# Mutating a minibinder against the glycine cleavage system H protein

The target is the bacterial glycine cleavage system H protein.

Target sequence: MSEIKQELKYSKEHEWVEVIGDNKVRVGITDYAQNALGDIVFVELPEVDDEVTINDTFGSVESVKAVSDIYSPVSGTVVEVNTSLEDSPELINEDPYGNGWIVVIELNDSSELDELLSSEEYETFIKEEE

Starting binder sequence: PTIEELEELLARISEKIIRVMEKIAAAKDEGSKESRKNKKRLIKLLKFYFKLKYMLMIAKFKERIFNQ

All structures and changes in binding described here are computed predictions, not laboratory measurements.

## Trial 1: Position 40

The starting binder is the first template, the design against which a trial is compared. We mutate its lysine 40, which forms a salt bridge with the target's Glu47, to arginine.

The variant ranks higher and becomes the template. Arg40 keeps the bridge, although the binder's Arg12 loses a hydrogen bond to the target backbone at Ala66. Arginine's broad guanidinium group may meet the carboxylate at a better angle.

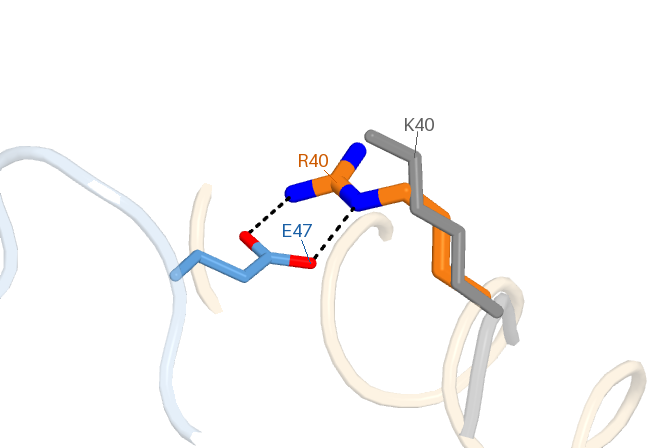
Lysine 40 to arginine beside the target's Glu47, with the old side chain in gray, the new in orange and the target in blue. Throughout, dashed lines are the polar contacts of just the one model drawn; the discussion ignores those that don't recur across predictions.

## Trial 2: Positions 5, 16, 44 and 48

We change glutamate 5 to asparagine, lysine 16 to glycine, lysine 44 to arginine and phenylalanine 48 to lysine. On the target, Glu5 touches Val64; Lys16 bonds with Glu44, Ser60 and Glu62; Lys44 pairs with Glu86; and Phe48 covers Val41 and Phe42.

This combination ranks far lower and cannot be placed reliably on the target. Removing Lys16's charge or putting a charge against a hydrophobic patch could be responsible, but the effects cannot be separated.

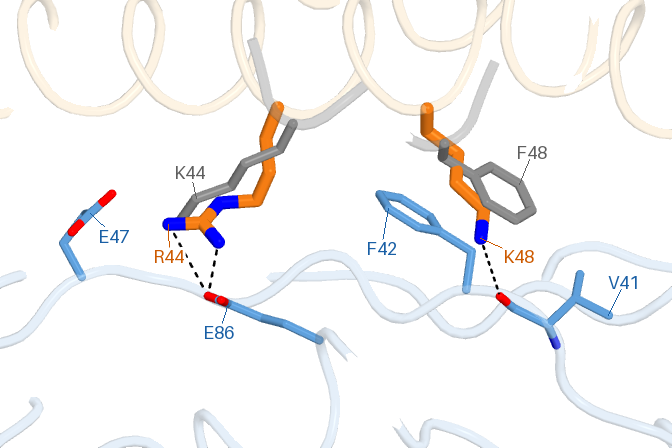
Phenylalanine 48 to lysine and lysine 44 to arginine, with the target's Val41, Phe42, Glu47 and Glu86.

## Trial 3: Position 44

Lysine 44, the salt-bridge partner of the target's Glu86, changes to asparagine.

The design ranks far lower. Asn44 only grazes the target's Phe42, and the binder's Ile13 loses contact with the target's Glu62. A short, neutral amide cannot replace the ion pair, which appears important.

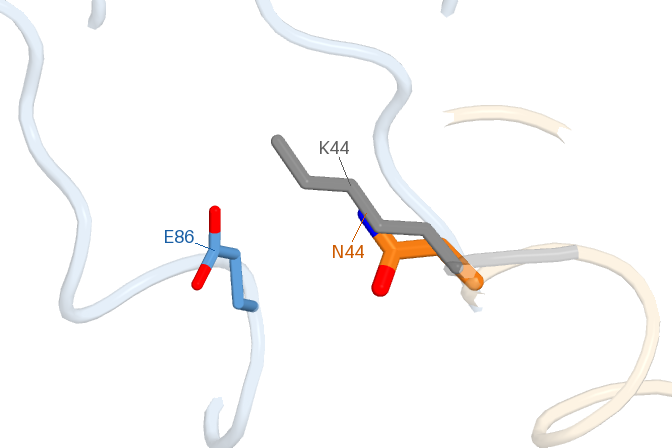
Lysine 44 to asparagine, with the target's Glu86.

## Trial 4: Position 5

Glutamate 5, which rests against the target's Val64, is mutated to leucine.

The result ranks lower. Although leucine seems a natural partner for valine, Leu5 hardly reaches Val64. Its branched shape may fit poorly, or the first helix may benefit from an acidic residue near its start.

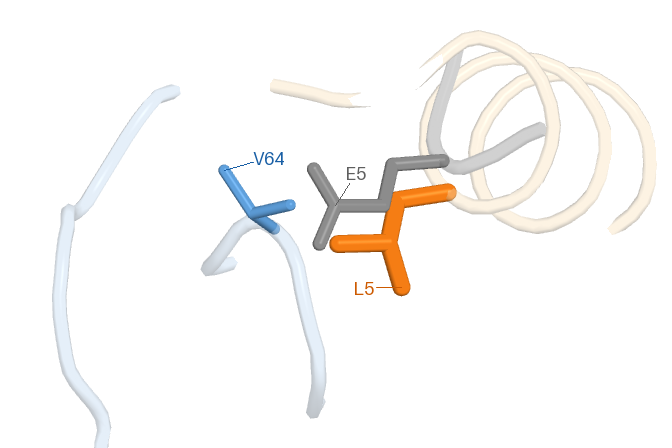
Glutamate 5 to leucine, with the target's Val64.

## Trial 5: Positions 9 and 12

We mutate leucine 9 to tyrosine and arginine 12 to lysine. Leu9 brushes the target's Val41, Glu62 and Ser63, while Arg12 bridges to Glu62 and hydrogen-bonds to the Ser63 backbone.

The pair ranks far lower, with no dependable binding mode. Tyrosine may be too bulky, or lysine may be unable to reproduce arginine's hydrogen bonding despite sharing its charge.

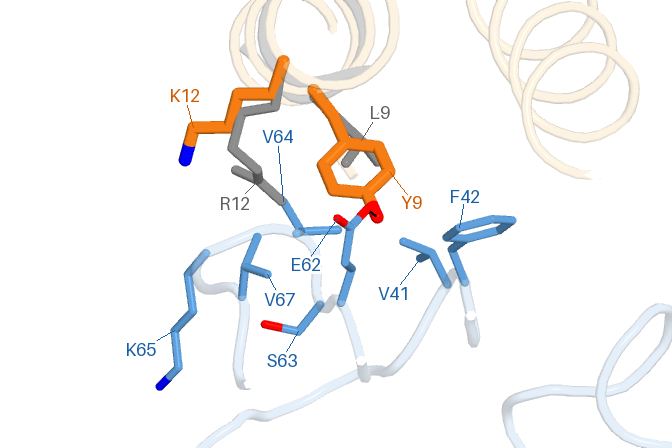
Arginine 12 to lysine and leucine 9 to tyrosine, with target residues including Val41, Glu62 and Ser63.

## Trial 6: Position 37

Lysine 37 lies along the target's Glu47 and forms a salt bridge with its Asp50. Here it changes to leucine.

This mutation ranks far lower, and the binder's placement becomes uncertain. The likely cause is that a hydrocarbon side chain offers these acidic residues no countercharge.

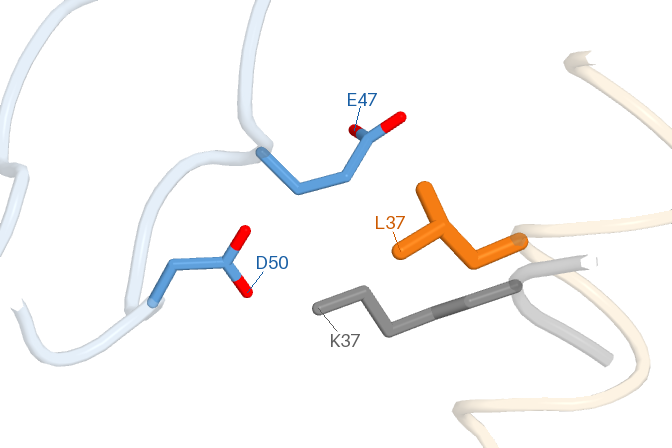
Lysine 37 to leucine, with the target's Glu47 and Asp50.

## Trial 7: Positions 12, 37, 44 and 48

This trial takes arginine 12 to asparagine, lysine 37 to asparagine, lysine 44 to arginine and phenylalanine 48 to serine. Their respective target partners are Glu62 and Ser63; Glu47 and Asp50; Glu86; and Val41 and Phe42.

The variant ranks far lower, and no convincing complex emerges. Losing positive charge and an aromatic ring probably matters, though no single mutation can be blamed.

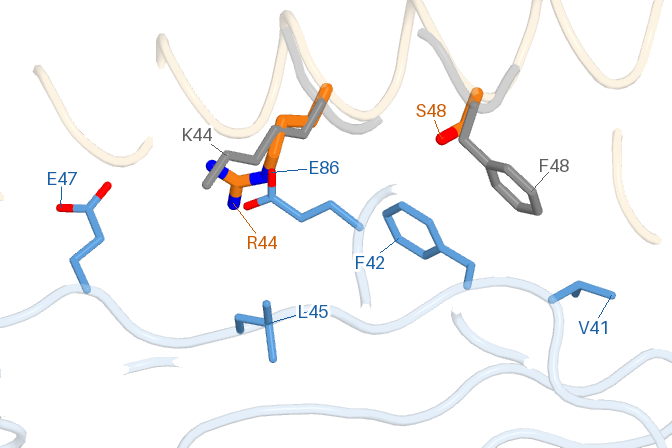
Lysine 44 to arginine and phenylalanine 48 to serine, overlaid on the template's pose near target residues including Val41, Phe42 and Glu86.

## Trial 8: Position 37

We mutate lysine 37, the partner of the target's Glu47 and Asp50, to tyrosine.

Tyrosine ranks far lower and leaves the binding mode unresolved. Its hydroxyl can form hydrogen bonds, yet it fares like leucine, suggesting that this site needs a positive charge.

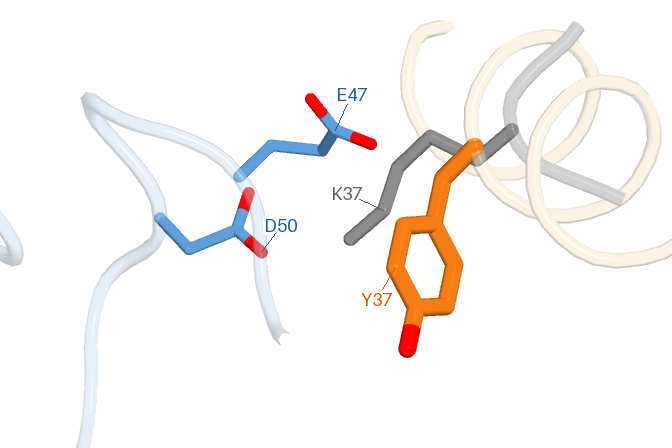
Lysine 37 to tyrosine, with the target's Glu47 and Asp50.

## Trial 9: Position 12

Arginine 12, which engages the target's Glu62 side chain and Ser63 backbone, changes to tyrosine.

The design ranks far lower, and its contacts cannot be assigned reliably. A neutral ring is presumably a poor substitute for a group that pairs with an acid while also bonding to backbone.

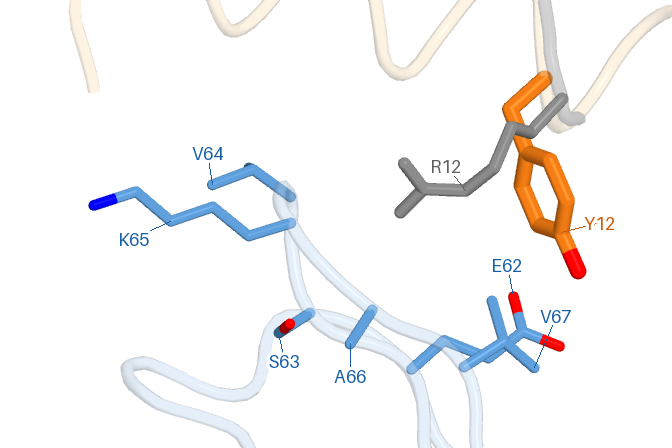
Arginine 12 to tyrosine, with the target stretch from Glu62 to Val67.

## Trial 10: Positions 5 and 13

We change glutamate 5 to aspartate and isoleucine 13 to glutamine. Glu5 leans on the target's Val64, and Ile13 on its Glu62.

Together they rank far higher, and both enter the template. Asp5 stays against Val64, while Gln13 only skims the target's Phe42 and Glu62. The binder's Leu9 now settles onto Glu62 and Val64, and its Arg12 onto Glu62, although its Lys16 releases the target's Glu44 and Ser60. A shorter acid and a polar neighbor for Glu62 may help seat the first helix, but neither mutation can be credited alone.

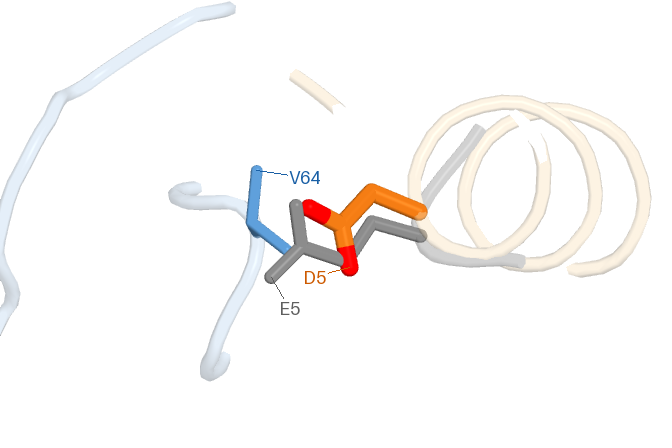
Glutamate 5 to aspartate, with the target's Val64.

## Trial 11: Positions 1, 8, 19 and 43

The mutations are proline 1 to methionine, glutamate 8 to isoleucine, arginine 19 to glutamate and isoleucine 43 to methionine. In the template, none of these residues touches the target consistently.

The variant ranks higher, so all four are carried forward. Met1 rests on the target's Val64 and Ile8 brushes it, while Glu19 and Met43 make no lasting contact. The binder's Lys47 gains a salt bridge to the target's Asp87, and Arg12 lies less snugly on the target's Glu62. Hydrophobic cover for Val64 or the new bridge could explain the gain.

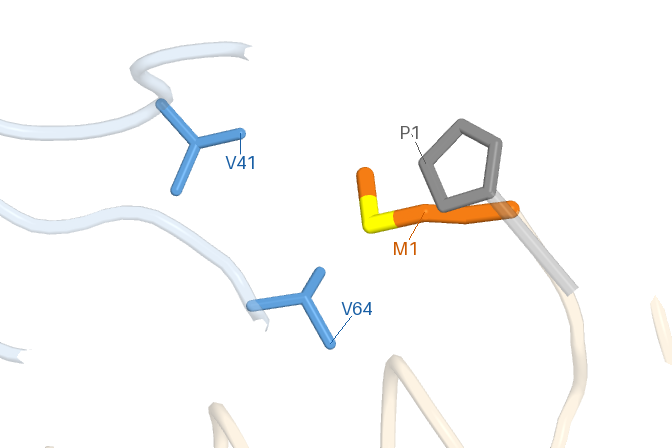
Proline 1 to methionine, with the target's Val41 and Val64.

## Trial 12: Positions 11 and 38

We mutate alanine 11 to glycine and asparagine 38 to aspartate. Neither has a regular partner on the target.

The ranking is essentially unchanged, and the template stays. The new residues find no partner either, which probably explains why they are tolerated.

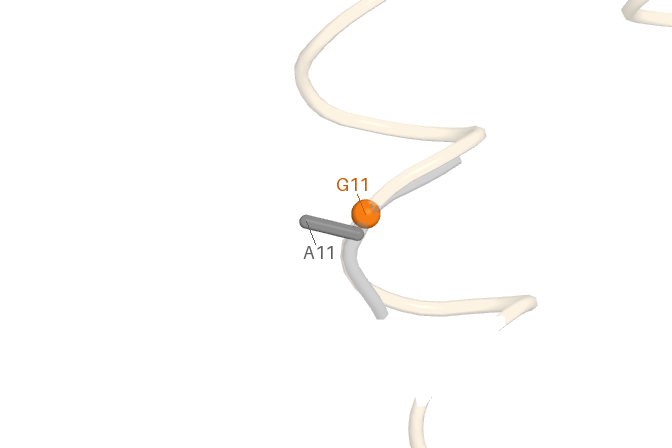
Alanine 11 to glycine, with no target residue near enough to draw.

## Trial 13: Positions 12 and 37

This trial combines arginine 12 to tyrosine with lysine 37 to arginine. Arg12 now bridges to the target's Glu62, bonds to its backbone at Ser63 and Val64, and touches its Val67. Lys37 meets the target's Glu47 and Asp50.

The pair ranks far lower. Arg37 preserves lysine's contacts, whereas Tyr12 lies against Glu62 and Val67 without arginine's polar bonds. Elsewhere in the binder, Leu9 leaves Glu62, Gln13 hydrogen-bonds to it, and Lys16 regains the target's Glu44. Tyrosine is the likelier cause, given its effect alone in trial 9.

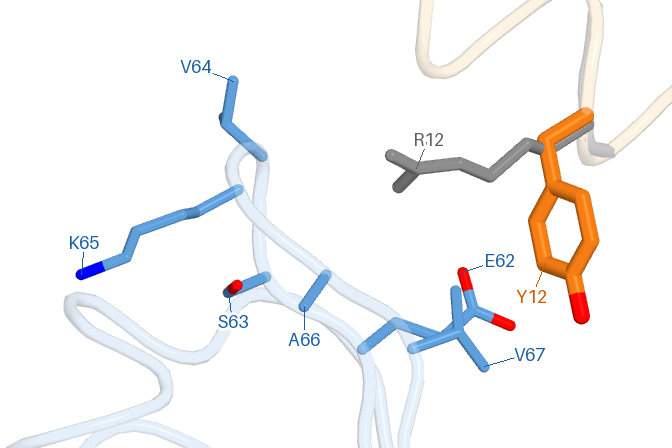
Arginine 12 to tyrosine, with target residues Glu62 through Val67.

## Trial 14: Positions 9 and 45

We change leucine 9 to alanine and leucine 45 to proline. Leu9 nestles among the target's Val41, Glu62 and Val64, and Leu45 sits against its Phe42.

This variant ranks far lower and has no trustworthy docked structure. Alanine probably leaves a gap, and proline, lacking a backbone amide hydrogen, may disrupt the second helix.

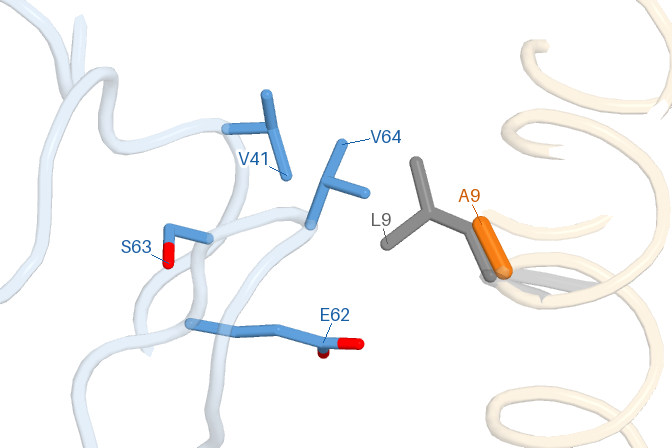
Leucine 9 to alanine, overlaid on the template's pose, with the target's Val41, Glu62, Ser63 and Val64.

## Trial 15: Positions 5 and 16

Aspartate 5, which touches the target's Val64, changes to histidine. Lysine 16, which pairs with the target's Glu62, changes to tryptophan.

The result ranks far lower. His5 still meets Val64, and Trp16 spreads over the target's Phe42, Glu62 and Val67. The added surface may not repay the lost salt bridge, though removing the acid at position 5 could also contribute.

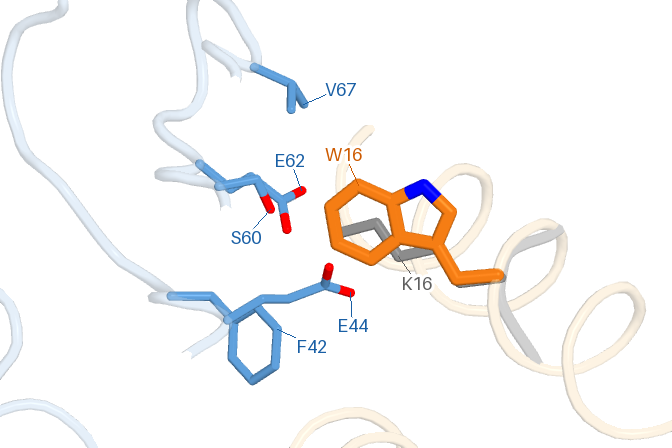
Lysine 16 to tryptophan, with target residues including Phe42, Glu62 and Val67.

## Trial 16: Positions 12, 16, 37 and 48

We mutate arginine 12 to alanine, lysine 16 to leucine, lysine 37 to proline and phenylalanine 48 to tryptophan. Arg12 and Lys16 share the target's Glu62, Lys37 pairs with its Asp50, and Phe48 covers its Val41 and Phe42.

The combination ranks far lower, leaving the binder's position in doubt. Lost positive charge and a proline within a helix are plausible causes, so little can be learned about tryptophan itself.

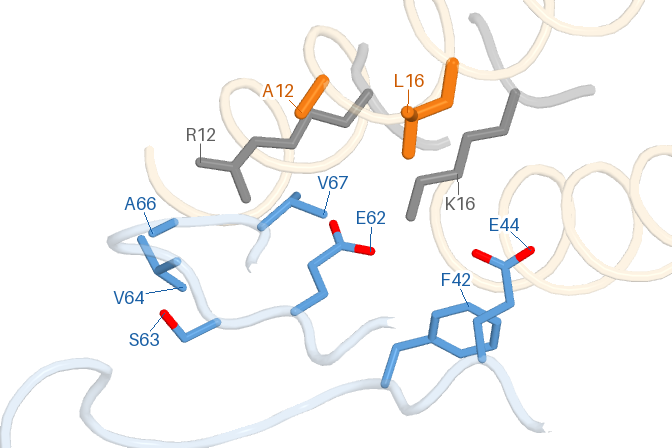
Arginine 12 to alanine and lysine 16 to leucine, with target residues including Glu44, Glu62 and Ser63.

## Trial 17: Positions 12 and 48

Here we take arginine 12 to proline and phenylalanine 48 to valine. Arg12 holds the target's Glu62 and the adjoining backbone, while Phe48 lies over its Val41 and Phe42.

The design ranks far lower, without a well-defined complex. Proline removes arginine's bonding groups and may kink the first helix, while valine may be too small for the hydrophobic patch.

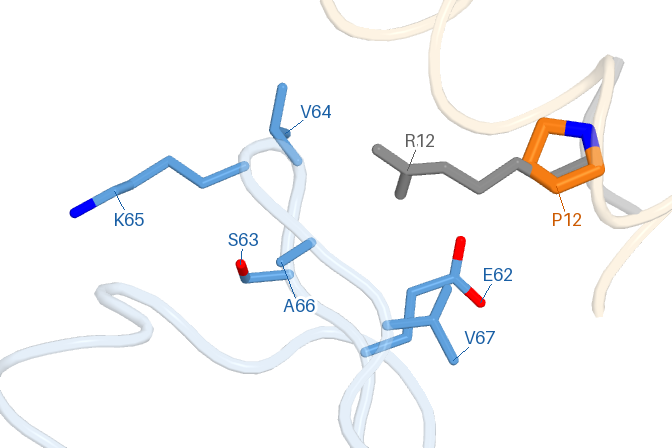
Arginine 12 to proline, overlaid on the template's pose, with the target's Glu62 through Val67.

## Trial 18: Positions 6, 18, 65 and 68

The mutations are leucine 6 to tyrosine, isoleucine 18 to arginine, isoleucine 65 to leucine and glutamine 68 to asparagine. None of the original residues keeps contact with the target.

The variant ranks about level with the template and is not adopted. The replacements also stay off the interface, which likely explains why even large chemical changes matter little.

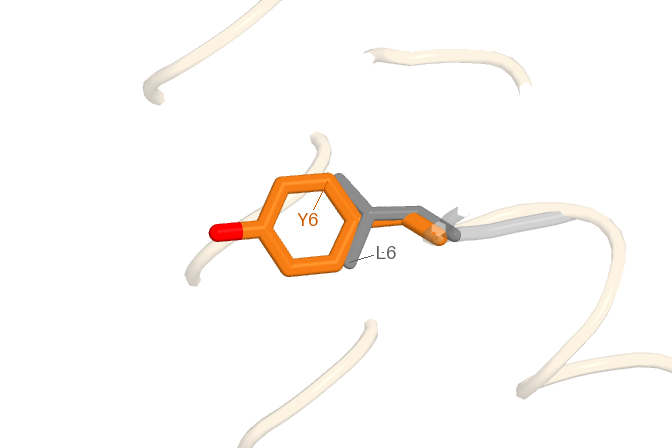
Leucine 6 to tyrosine, with no target residue close enough to show.

## The final design

The best design is the template from trial 11, which ranks far higher than the start and has a confidently predicted interface. It carries Met1, Asp5, Ile8, Gln13, Glu19, Arg40 and Met43.

Final binder sequence: MTIEDLEILLARQSEKIIEVMEKIAAAKDEGSKESRKNKRRLMKLLKFYFKLKYMLMIAKFKERIFNQ

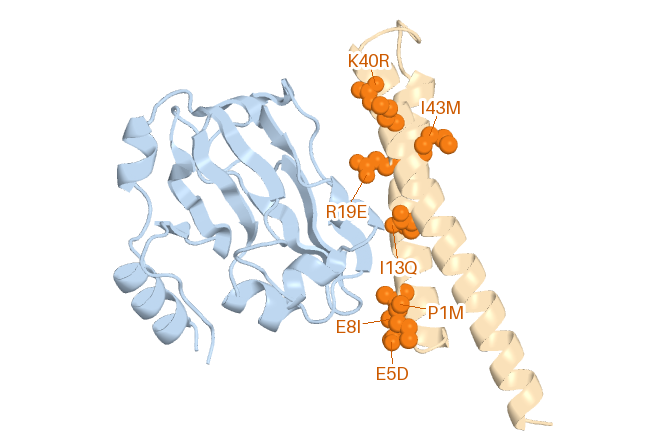
The final complex, with the target in pale blue, the binder in pale orange and the side chains that differ from the start as orange spheres.

## What this target wants from a binder

The predictions favor long, positively charged side chains facing the target's acids. Single mutations give the clearest support to the binder's Arg12 at the target's Glu62 and adjoining backbone, Lys37 at Asp50, and Lys44 at Glu86. At binder position 40, opposite Glu47, arginine is preferred to lysine. The binder's Lys16, Arg41 and Lys47 extend the pattern to the target's Glu62, Glu44 and Asp87, though none is tested alone.

The favored designs also cover the target's Val41, Phe42 and Val64 with hydrophobic side chains: Met1, Leu9, Leu45 and Phe48. The evidence here comes from modelled contacts and combined mutations, as does the preference for a short acid at position 5 together with glutamine at 13.

The predictions argue against neutral replacements for the salt-bridging residues, even large aromatic ones, and against leucine at position 5. Prolines within the helices and smaller or polar residues over the hydrophobic patch also look best avoided, although they appear only alongside other mutations.